# A nanobody against a CipC-like antibiotic response protein

An arginine stood out on one helix of the target, a CipC-like antibiotic response protein from Agaricomycetidae. Acidic residues lay to either side of it in the sequence, and a leucine and a phenylalanine sat about one turn away, bringing charged and hydrophobic surface close together.

Target sequence: MGWFSHDSDEAKAHSEVTGETPHKAKLSHELIAAGASYEAAKAYEKHREANGHFENHAKAKEFLAGATGLFVDRLVETKGLNMIDKEKAKHHAQEQAEKSLSKQGYY

Starting nanobody: QVQLVETGGGLVQPGGSLRLSCTASGFTSDIIFRTWYRQAPGKQRELVAVITVDSGKANYTDSVRGRFTISRDNTKNMVYLQMNSLKPEDTAVYYCNVNFGDSWGQGTQVTVSS

Co-folded model of the target and the binder:
Amino acid sequence: MGWFSHDSDEAKAHSEVTGETPHKAKLSHELIAAGASYEAAKAYEKHREANGHFENHAKAKEFLAGATGLFVDRLVETKGLNMIDKEKAKHHAQEQAEKSLSKQGYY
Amino acid sequence: QVQLVETGGGLVQPGGSLRLSCTASGFTSDIIFRTWYRQAPGKQRELVAVITVDSGKANYTDSVRGRFTISRDNTKNMVYLQMNSLKPEDTAVYYCNVNFGDSWGQGTQVTVSS
């Protein structure tokens, strides 16, 4: 099991963002970013398992930037969170995903 | 469980257009993303485009942004890739896929040749 376990801060943030909780109005770009980072890291792992190592680091970074951005956009759209700073959330999500995957040796 | 079939490939001149289609069937309860990948001879498969099933948000690799459009029709379990302004470097077998690698189709050949 990766470092994104059910008990990790990122997994808990993902649960709060994707669930219907009474505290959705208090969600911040940081919670959105952590949830998107969790999903993007999972997408990266699945891609690696199916396709092998990326050709170079720039291609890996491009994949993560695209995945984190997509997950942030999806969360904003499906949870009606259009008041958050999406670009700040995307930036934080990519940084978190890169750090977590690097710790596991994937990035 | 999920079966994917790509259609719409062919031979086209540079600057031309093609529209690829992907049908999904089978057990689909956990499909969140529909994707297009491509593989040119001697290269790894690379991501081309992705769309979210529930919100229709899309993203693209930089080399196709502005030229290709992914779309979906959830009522028919279809995903499309509209490819415009095609270049020889777009020549590849194109695959549709779900959830970034869970299931793959057989692929459809796109050849862009002057």
């Amino acid at each position: 099991m990766g470092w994104f376990s059910h008990d990790s801060d990122e997994a808990k943030a993902h649960s709060e963002v994707t669930g219907e909780t009474p505290h959705k109005a208090k969600l911040s770009h940081e919670l959105i970013a952590a949830g998107a980072s969790y999903e993007a890291a999972k997408a990266y792992e699945k891609h690696r398992e199916a396709n092998g190592h990326f050709e170079n680091h720039a291609k890996a970074k491009e994949f993560l930037a695209g995945a984190t951005g997509l997950f942030v956009d999806r969360l904003v759209e499906t949870k009606g969170l259009n008041m958050i700073d999406k670009e700040k959330a995307k930036h934080h999500a990519q940084e978190q995903a890169e750090k977590s995957l690097s710790k596991q040796g994937y990035y | 469980q999920v079966q994917l079939v790509e259609t719409g490939g062919g031979l086209v001149q540079p600057g031309g257009s093609l529209r690829l289609s992907c049908t999904a069937s089978g057990f689909t309860s956990d499909i969140i993303f529909r994707t297009w990948y491509r593989q040119a001879p001697g290269k790894q498969r690379e991501l081309v485009a992705v769309i979210t099933v529930d919100s229709g948000k899309a993203n693209y690799t930089d080399s196709v942004r502005g030229r290709f459009t992914i779309s979906r029709d959830n009522t028919k379990n279809m995903v499309y890739l509209q490819m415009n302004s095609l270049k020889p470097e777009d020549t590849a077998v194109y695959y549709c896929n779900v959830n970034f690698g869970d299931s793959w189709g057989q692929g459809t050949q796109v050849t862009v040749s002057s």

Nobody measured binding here; every structure and outcome came from computational prediction. Residues are numbered sequentially along each chain, without an antibody numbering scheme.

At the start, the nanobody's CDR2 lay against that arginine, R74, and its target neighbours L70, D73 and E77. CDR1 met target L70 and F71, while CDR3 reached A43, K46, H47 and F63. Each mutant was built from the best design so far, the incumbent, and compared with it.

## N99Q

Binder N99, in CDR3, only grazed target K46. Lengthening it to glutamine was predicted to weaken binding greatly, and the mutant could not be placed reliably on the target. So faint a contact did not explain the loss, though asparagine may have helped shape the loop.

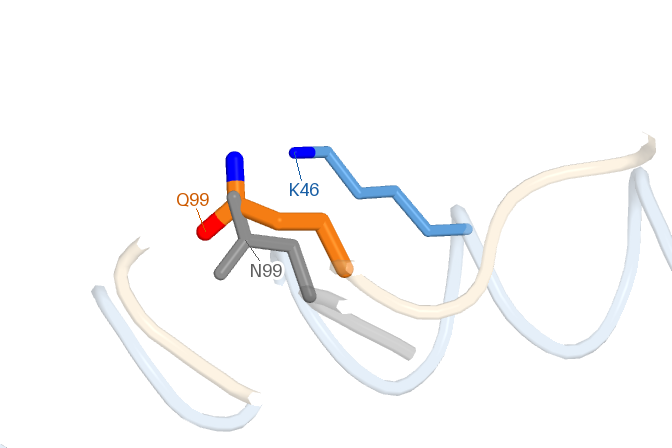
N99Q beside target K46, with the old side chain in gray, the new one in orange and target residues in blue. Each close-up shows one of several predicted models, with close polar atoms joined by dashes; the text follows the consensus of the predictions, so the two can differ.

## F33H

In CDR1, F33 rested against target L70 and F71. The histidine mutant was expected to be a much weaker binder. No dependable complex emerged, perhaps because a smaller, more polar ring covered this hydrophobic patch poorly.

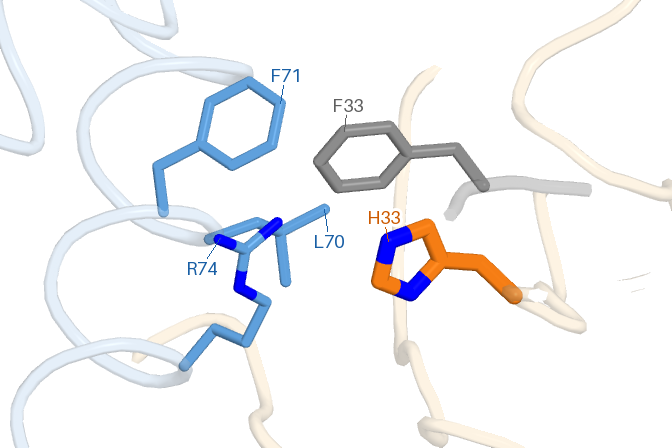
F33H with target L70, F71 and R74.

## F100W

F100, in CDR3, lay against target A43 and F63 and shared a backbone hydrogen bond with H47. With tryptophan there, the nanobody was predicted to bind more tightly, and this mutant became the incumbent.

W100 kept A43 and F63 and also reached target K46 and L70. The backbone bond disappeared, as did the contact between binder F33 and target F71. The larger ring probably filled enough extra space between the helices to outweigh those losses.

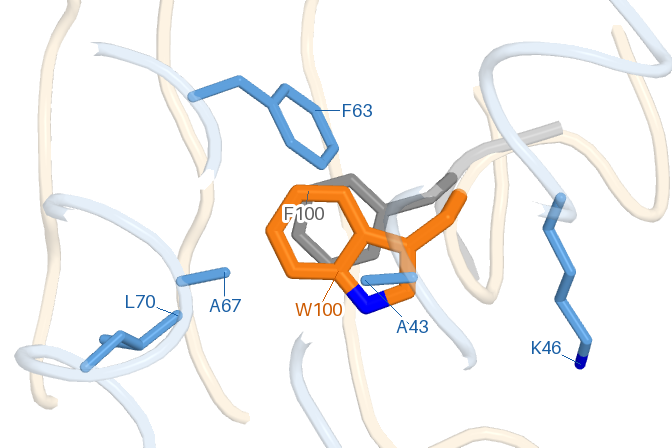
F100W among target A43, K46, F63, A67 and L70.

## S55F/G101K/D102W

S55, in CDR2, touched target R74 and E77. In CDR3, G101 had no steady partner and D102 formed a salt bridge with target K46. Together, the three mutations were predicted to weaken binding severely, leaving no trustworthy pose. Added bulk or the removal of the acid facing K46 could have been responsible, but their effects could not be separated.

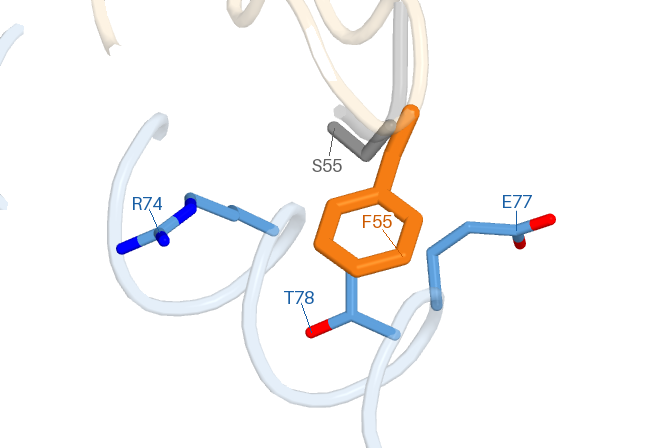
S55F laid onto the earlier design's pose, near target R74, E77 and T78.

## S55R

Here S55, tucked against target R74 and E77, was changed alone. A far weaker binder was expected from the arginine mutant, whose placement was uncertain. Although arginine might have paired with E77, it also brought a long, positive side chain close to R74, where there may have been little room.

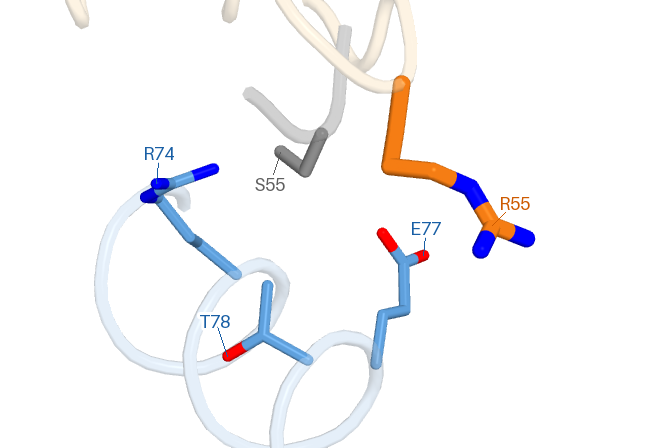
S55R near target R74, E77 and T78.

## D54L

D54, in CDR2, formed a salt bridge with target R74 and also touched T78. Leucine in its place was predicted to weaken binding sharply. The mutant had no reliable pose. Leucine is similar in shape to aspartate but uncharged, so losing the partner for R74 was a plausible cause.

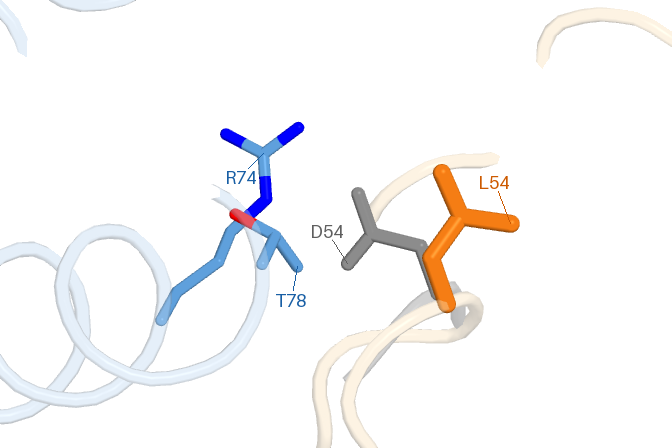
D54L laid onto the earlier design's pose, beside target R74 and T78.

## D54E

The same aspartate, with its salt bridge to target R74 and contact with T78, was next exchanged for glutamate. This mutant was predicted to bind much more weakly, again without a convincing complex. Negative charge alone apparently did not suffice: the position seemed to need aspartate's short reach, either to meet R74 or to hold the loop's shape.

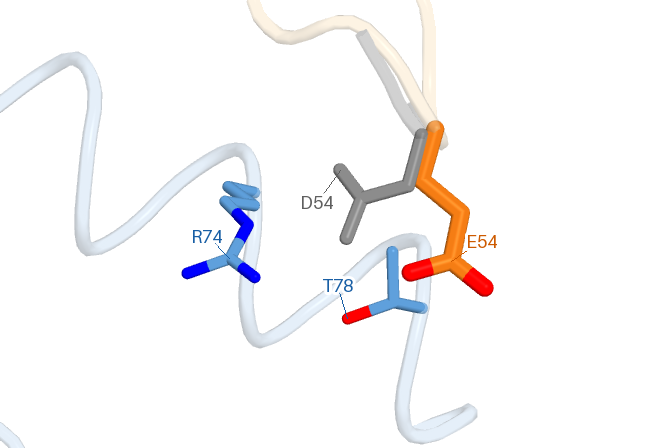
D54E laid onto the earlier design's pose, next to target R74 and T78.

## F33L

In the incumbent, binder F33 leaned on target L70. Replacing its ring with leucine gave a mutant expected to be a considerably weaker binder, with no settled position on the target. Leucine is hydrophobic and histidine aromatic, yet neither had substituted for phenylalanine, which suggested a need for a broad, flat ring.

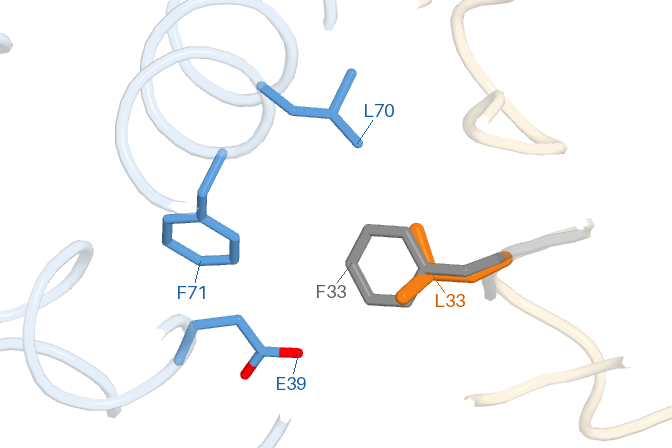
F33L laid onto the earlier design's pose, with target E39, L70 and F71.

## A58G

A58, in CDR2, made only glancing contact with target L70. Removing its methyl group was predicted to weaken binding substantially, and the complex could no longer be modelled with confidence. The contact hardly accounted for this. Glycine may instead have loosened the strand between binder K57 and N59, both of which touched the target.

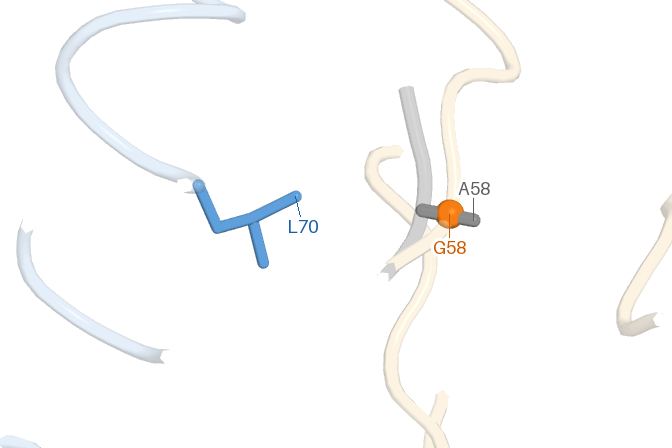
A58G laid onto the earlier design's pose, near target L70.

## W100E

Binder W100 nestled among target A43, K46, F63 and L70. With glutamate instead, the design was predicted to bind far more weakly. No credible pose remained. A possible pairing with K46 was probably poor compensation for putting a charge on a mostly nonpolar surface that had accommodated both phenylalanine and tryptophan.

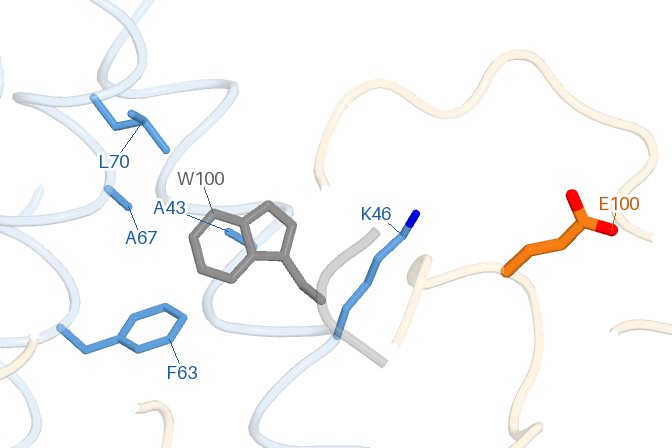
W100E laid onto the earlier design's pose, among target A43, K46, F63, A67 and L70.

## G101N

Binder G101 had no consistent contact with the target. The asparagine mutant was expected to be a much weaker binder, and its docking was unresolved. Contacts offered no explanation, but glycine permits backbone angles that other residues resist, and CDR3 may have relied on that freedom.

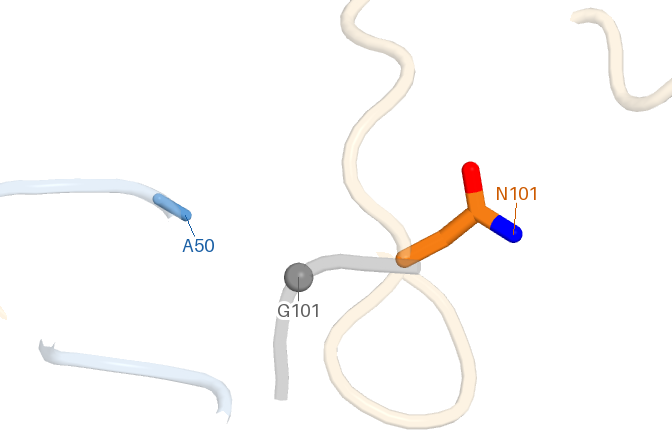
G101N laid onto the earlier design's pose, near target A50.

## A58M

Binder A58, which just brushed target L70, was enlarged to methionine. The mutation was predicted to strengthen binding and was carried forward alongside F100W.

M58 still only brushed L70, and binder N59 lost its hydrogen bond to the backbone of target G66, so the contacts did not explain the gain. Methionine may have steadied the strand, which would also fit the opposite result with glycine.

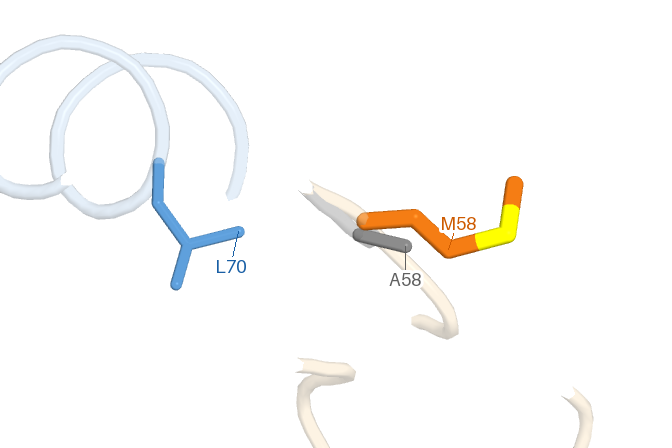
A58M beside target L70.

## I32E/F33Y/D102E

In CDR1, I32 skimmed target R74 and F33 sat against L70; in CDR3, D102 formed its salt bridge with target K46. The triple mutant was expected to be a stronger binder, and it became the incumbent.

E32 lay along R74 and formed a salt bridge with it, although it also approached the like charge of target E39. Y33 kept L70, added contact with E39, and hydrogen-bonded to both E39 and R74. E102 retained the K46 salt bridge while fitting against that lysine, and W100 gained the backbone bond to target H47 that F100 had once made. The richer polar network was a likely reason for the gain, but no single mutation could be credited.

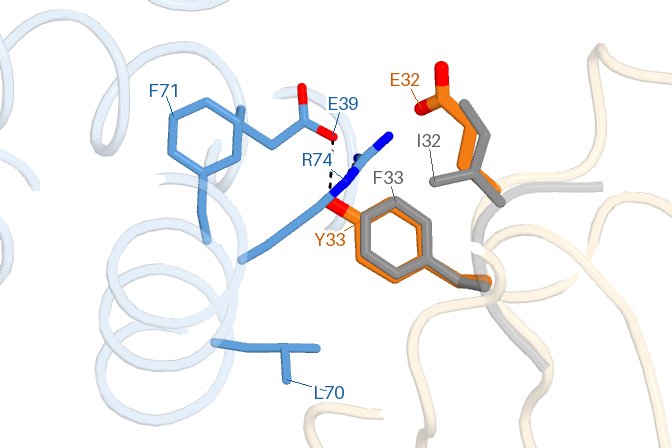
F33Y and I32E with target E39, L70, F71 and R74.

## G101D

By now, binder G101 lightly touched target A50. Aspartate there was predicted to weaken binding, so glycine stayed.

D101 touched A50 just as lightly, but its surroundings shifted. Binder W100 gained target K46 while losing L70 and the backbone bond to H47. Binder E102 met A50 and came near the like charge of target E49, and framework R45 lost its hydrogen bond to the A50 backbone. As with asparagine, a side chain here may have distorted CDR3.

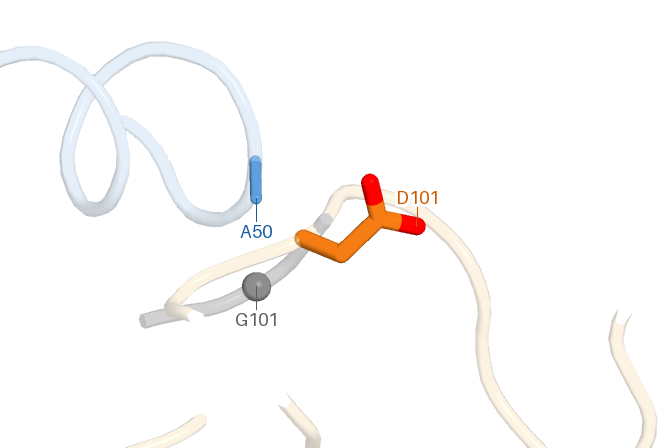
G101D beside target A50.

## T52D

T52, in CDR2, contacted both target L70 and R74. The aspartate mutant was predicted to bind more weakly than the incumbent.

D52 formed a salt bridge with R74 but gave up threonine's packing. Binder E32 and D54 lost their close fit against R74, and Y33 lost its hydrogen bond to target E39. Binder N59 picked up L70, while K57 approached the like charge of target K86. With R74 already served by E32 and D54, another acid probably disturbed more than it added.

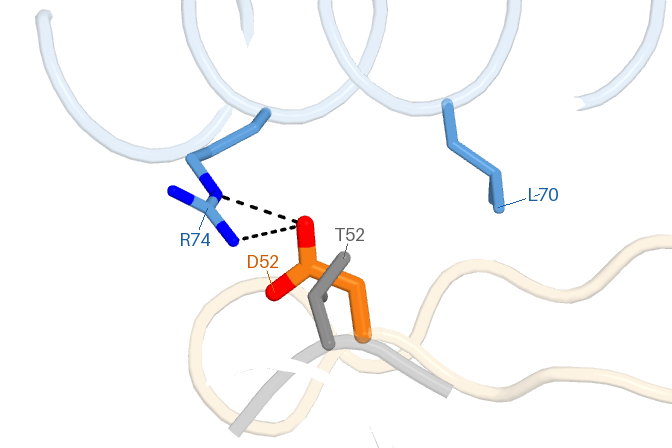
T52D with target L70 and R74.

## Y33Q/S55G/N99I

Binder Y33 hydrogen-bonded to target E39 and R74 and lay against E39 and L70. Binder S55 touched target E77, and N99 grazed K46. Changing all three was predicted to weaken binding drastically, and no reliable complex was found. Losing the ring at position 33 was a reasonable suspect, given F33L, but the other mutations could also have contributed.

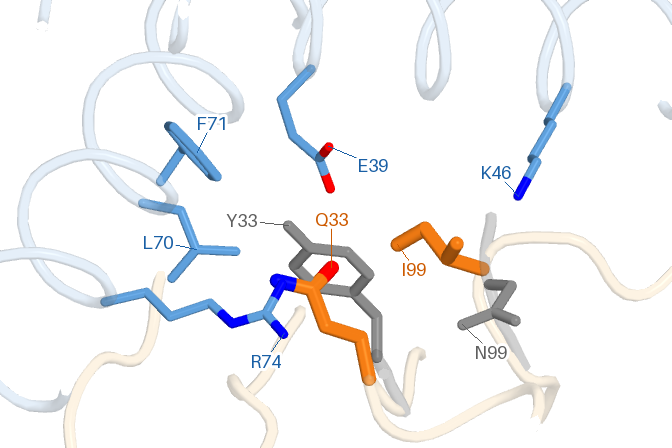
Y33Q and N99I laid onto the earlier design's pose, with target E39, K46, L70, F71 and R74.

## K57F

K57, in CDR2, stretched along target D73 and E77, forming a salt bridge with the latter. With phenylalanine, the design was expected to be a far weaker binder.

F57 touched D73, R74 and E77, and binder N59 regained its bond to the target G66 backbone. However, the salt bridge was gone, and binder E32, T52 and D54 all lost their packing against R74. The ring seemed to leave an acidic patch without a countercharge while intruding on the arginine's other partners.

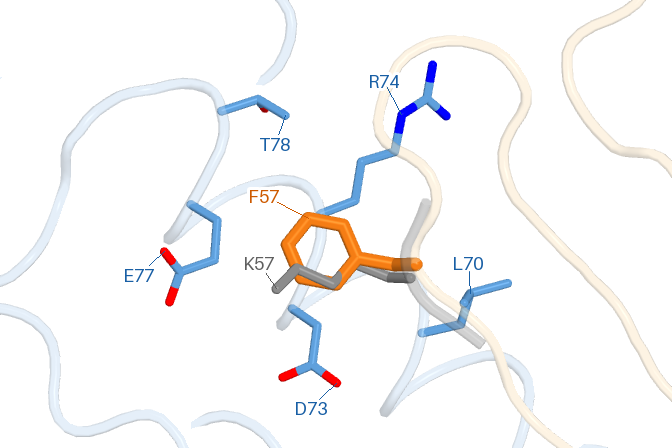
K57F with target L70, D73, R74, E77 and T78.

## Y33H

Binder Y33 linked target E39 and R74 through hydrogen bonds while covering L70. Histidine in its place was predicted to weaken binding markedly, and the incumbent was retained.

H33 touched only target F71. Binder W100 also reached F71 and N59 bonded to the target G66 backbone, but E32 moved away from E39 and lost both its packing and its salt bridge with R74. As in F33H, the small polar ring probably covered L70 poorly; here it also seemed too short to replace tyrosine's hydrogen bonds.

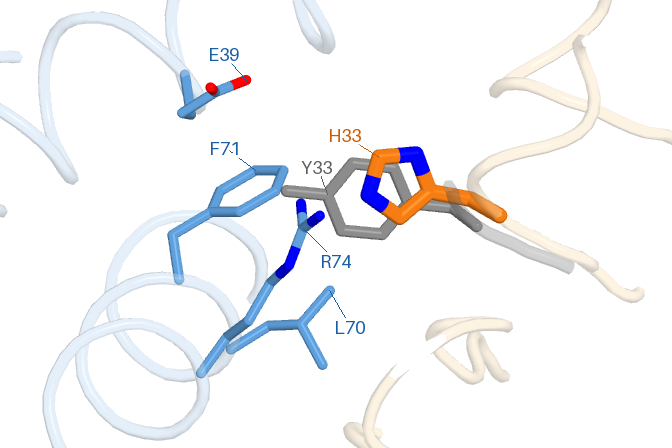
Y33H among target E39, L70, F71 and R74.

## The final design

The best design overall carried I32E/F33Y/A58M/F100W/D102E. Its interface was modelled with confidence, and it was predicted to bind much more tightly than the starting nanobody.

Final sequence: QVQLVETGGGLVQPGGSLRLSCTASGFTSDIEYRTWYRQAPGKQRELVAVITVDSGKMNYTDSVRGRFTISRDNTKNMVYLQMNSLKPEDTAVYYCNVNWGESWGQGTQVTVSS

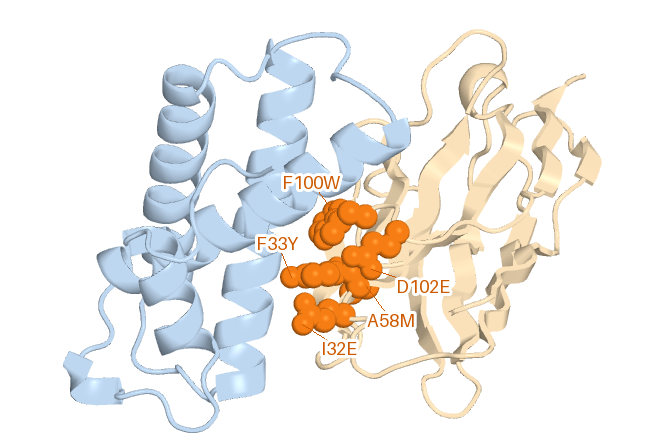
The whole final complex, with the target in pale blue, the binder in pale orange and side chains that differ from the start as orange spheres.

## What this target wants from a binder

The predictions favored large aromatic rings on the target's hydrophobic surface: tryptophan at binder position 100, against A43, F63 and L70, and phenylalanine or tyrosine at 33, against L70. Tyrosine also reached target E39 and R74, although its benefit was seen only together with glutamates at 32 and 102.

Around target R74, the favored arrangement was E32, Y33, T52 and specifically aspartate at 54. Binder K57 supplied the countercharge for target E77, and an acid at 102 paired with target K46. Where direct contact was slight, the models preferred methionine at 58, asparagine at 99 and glycine at 101. Framework Y37, Q44, R45, L47, T61, D62 and W104 completed the interface but were never varied.

The predictions argued against smaller side chains at 33, an acid at 52 or 100, leucine or glutamate at 54, arginine at 55, phenylalanine at 57, glycine at 58, and replacing G101. They favored new contacts that left the network around target R74 intact.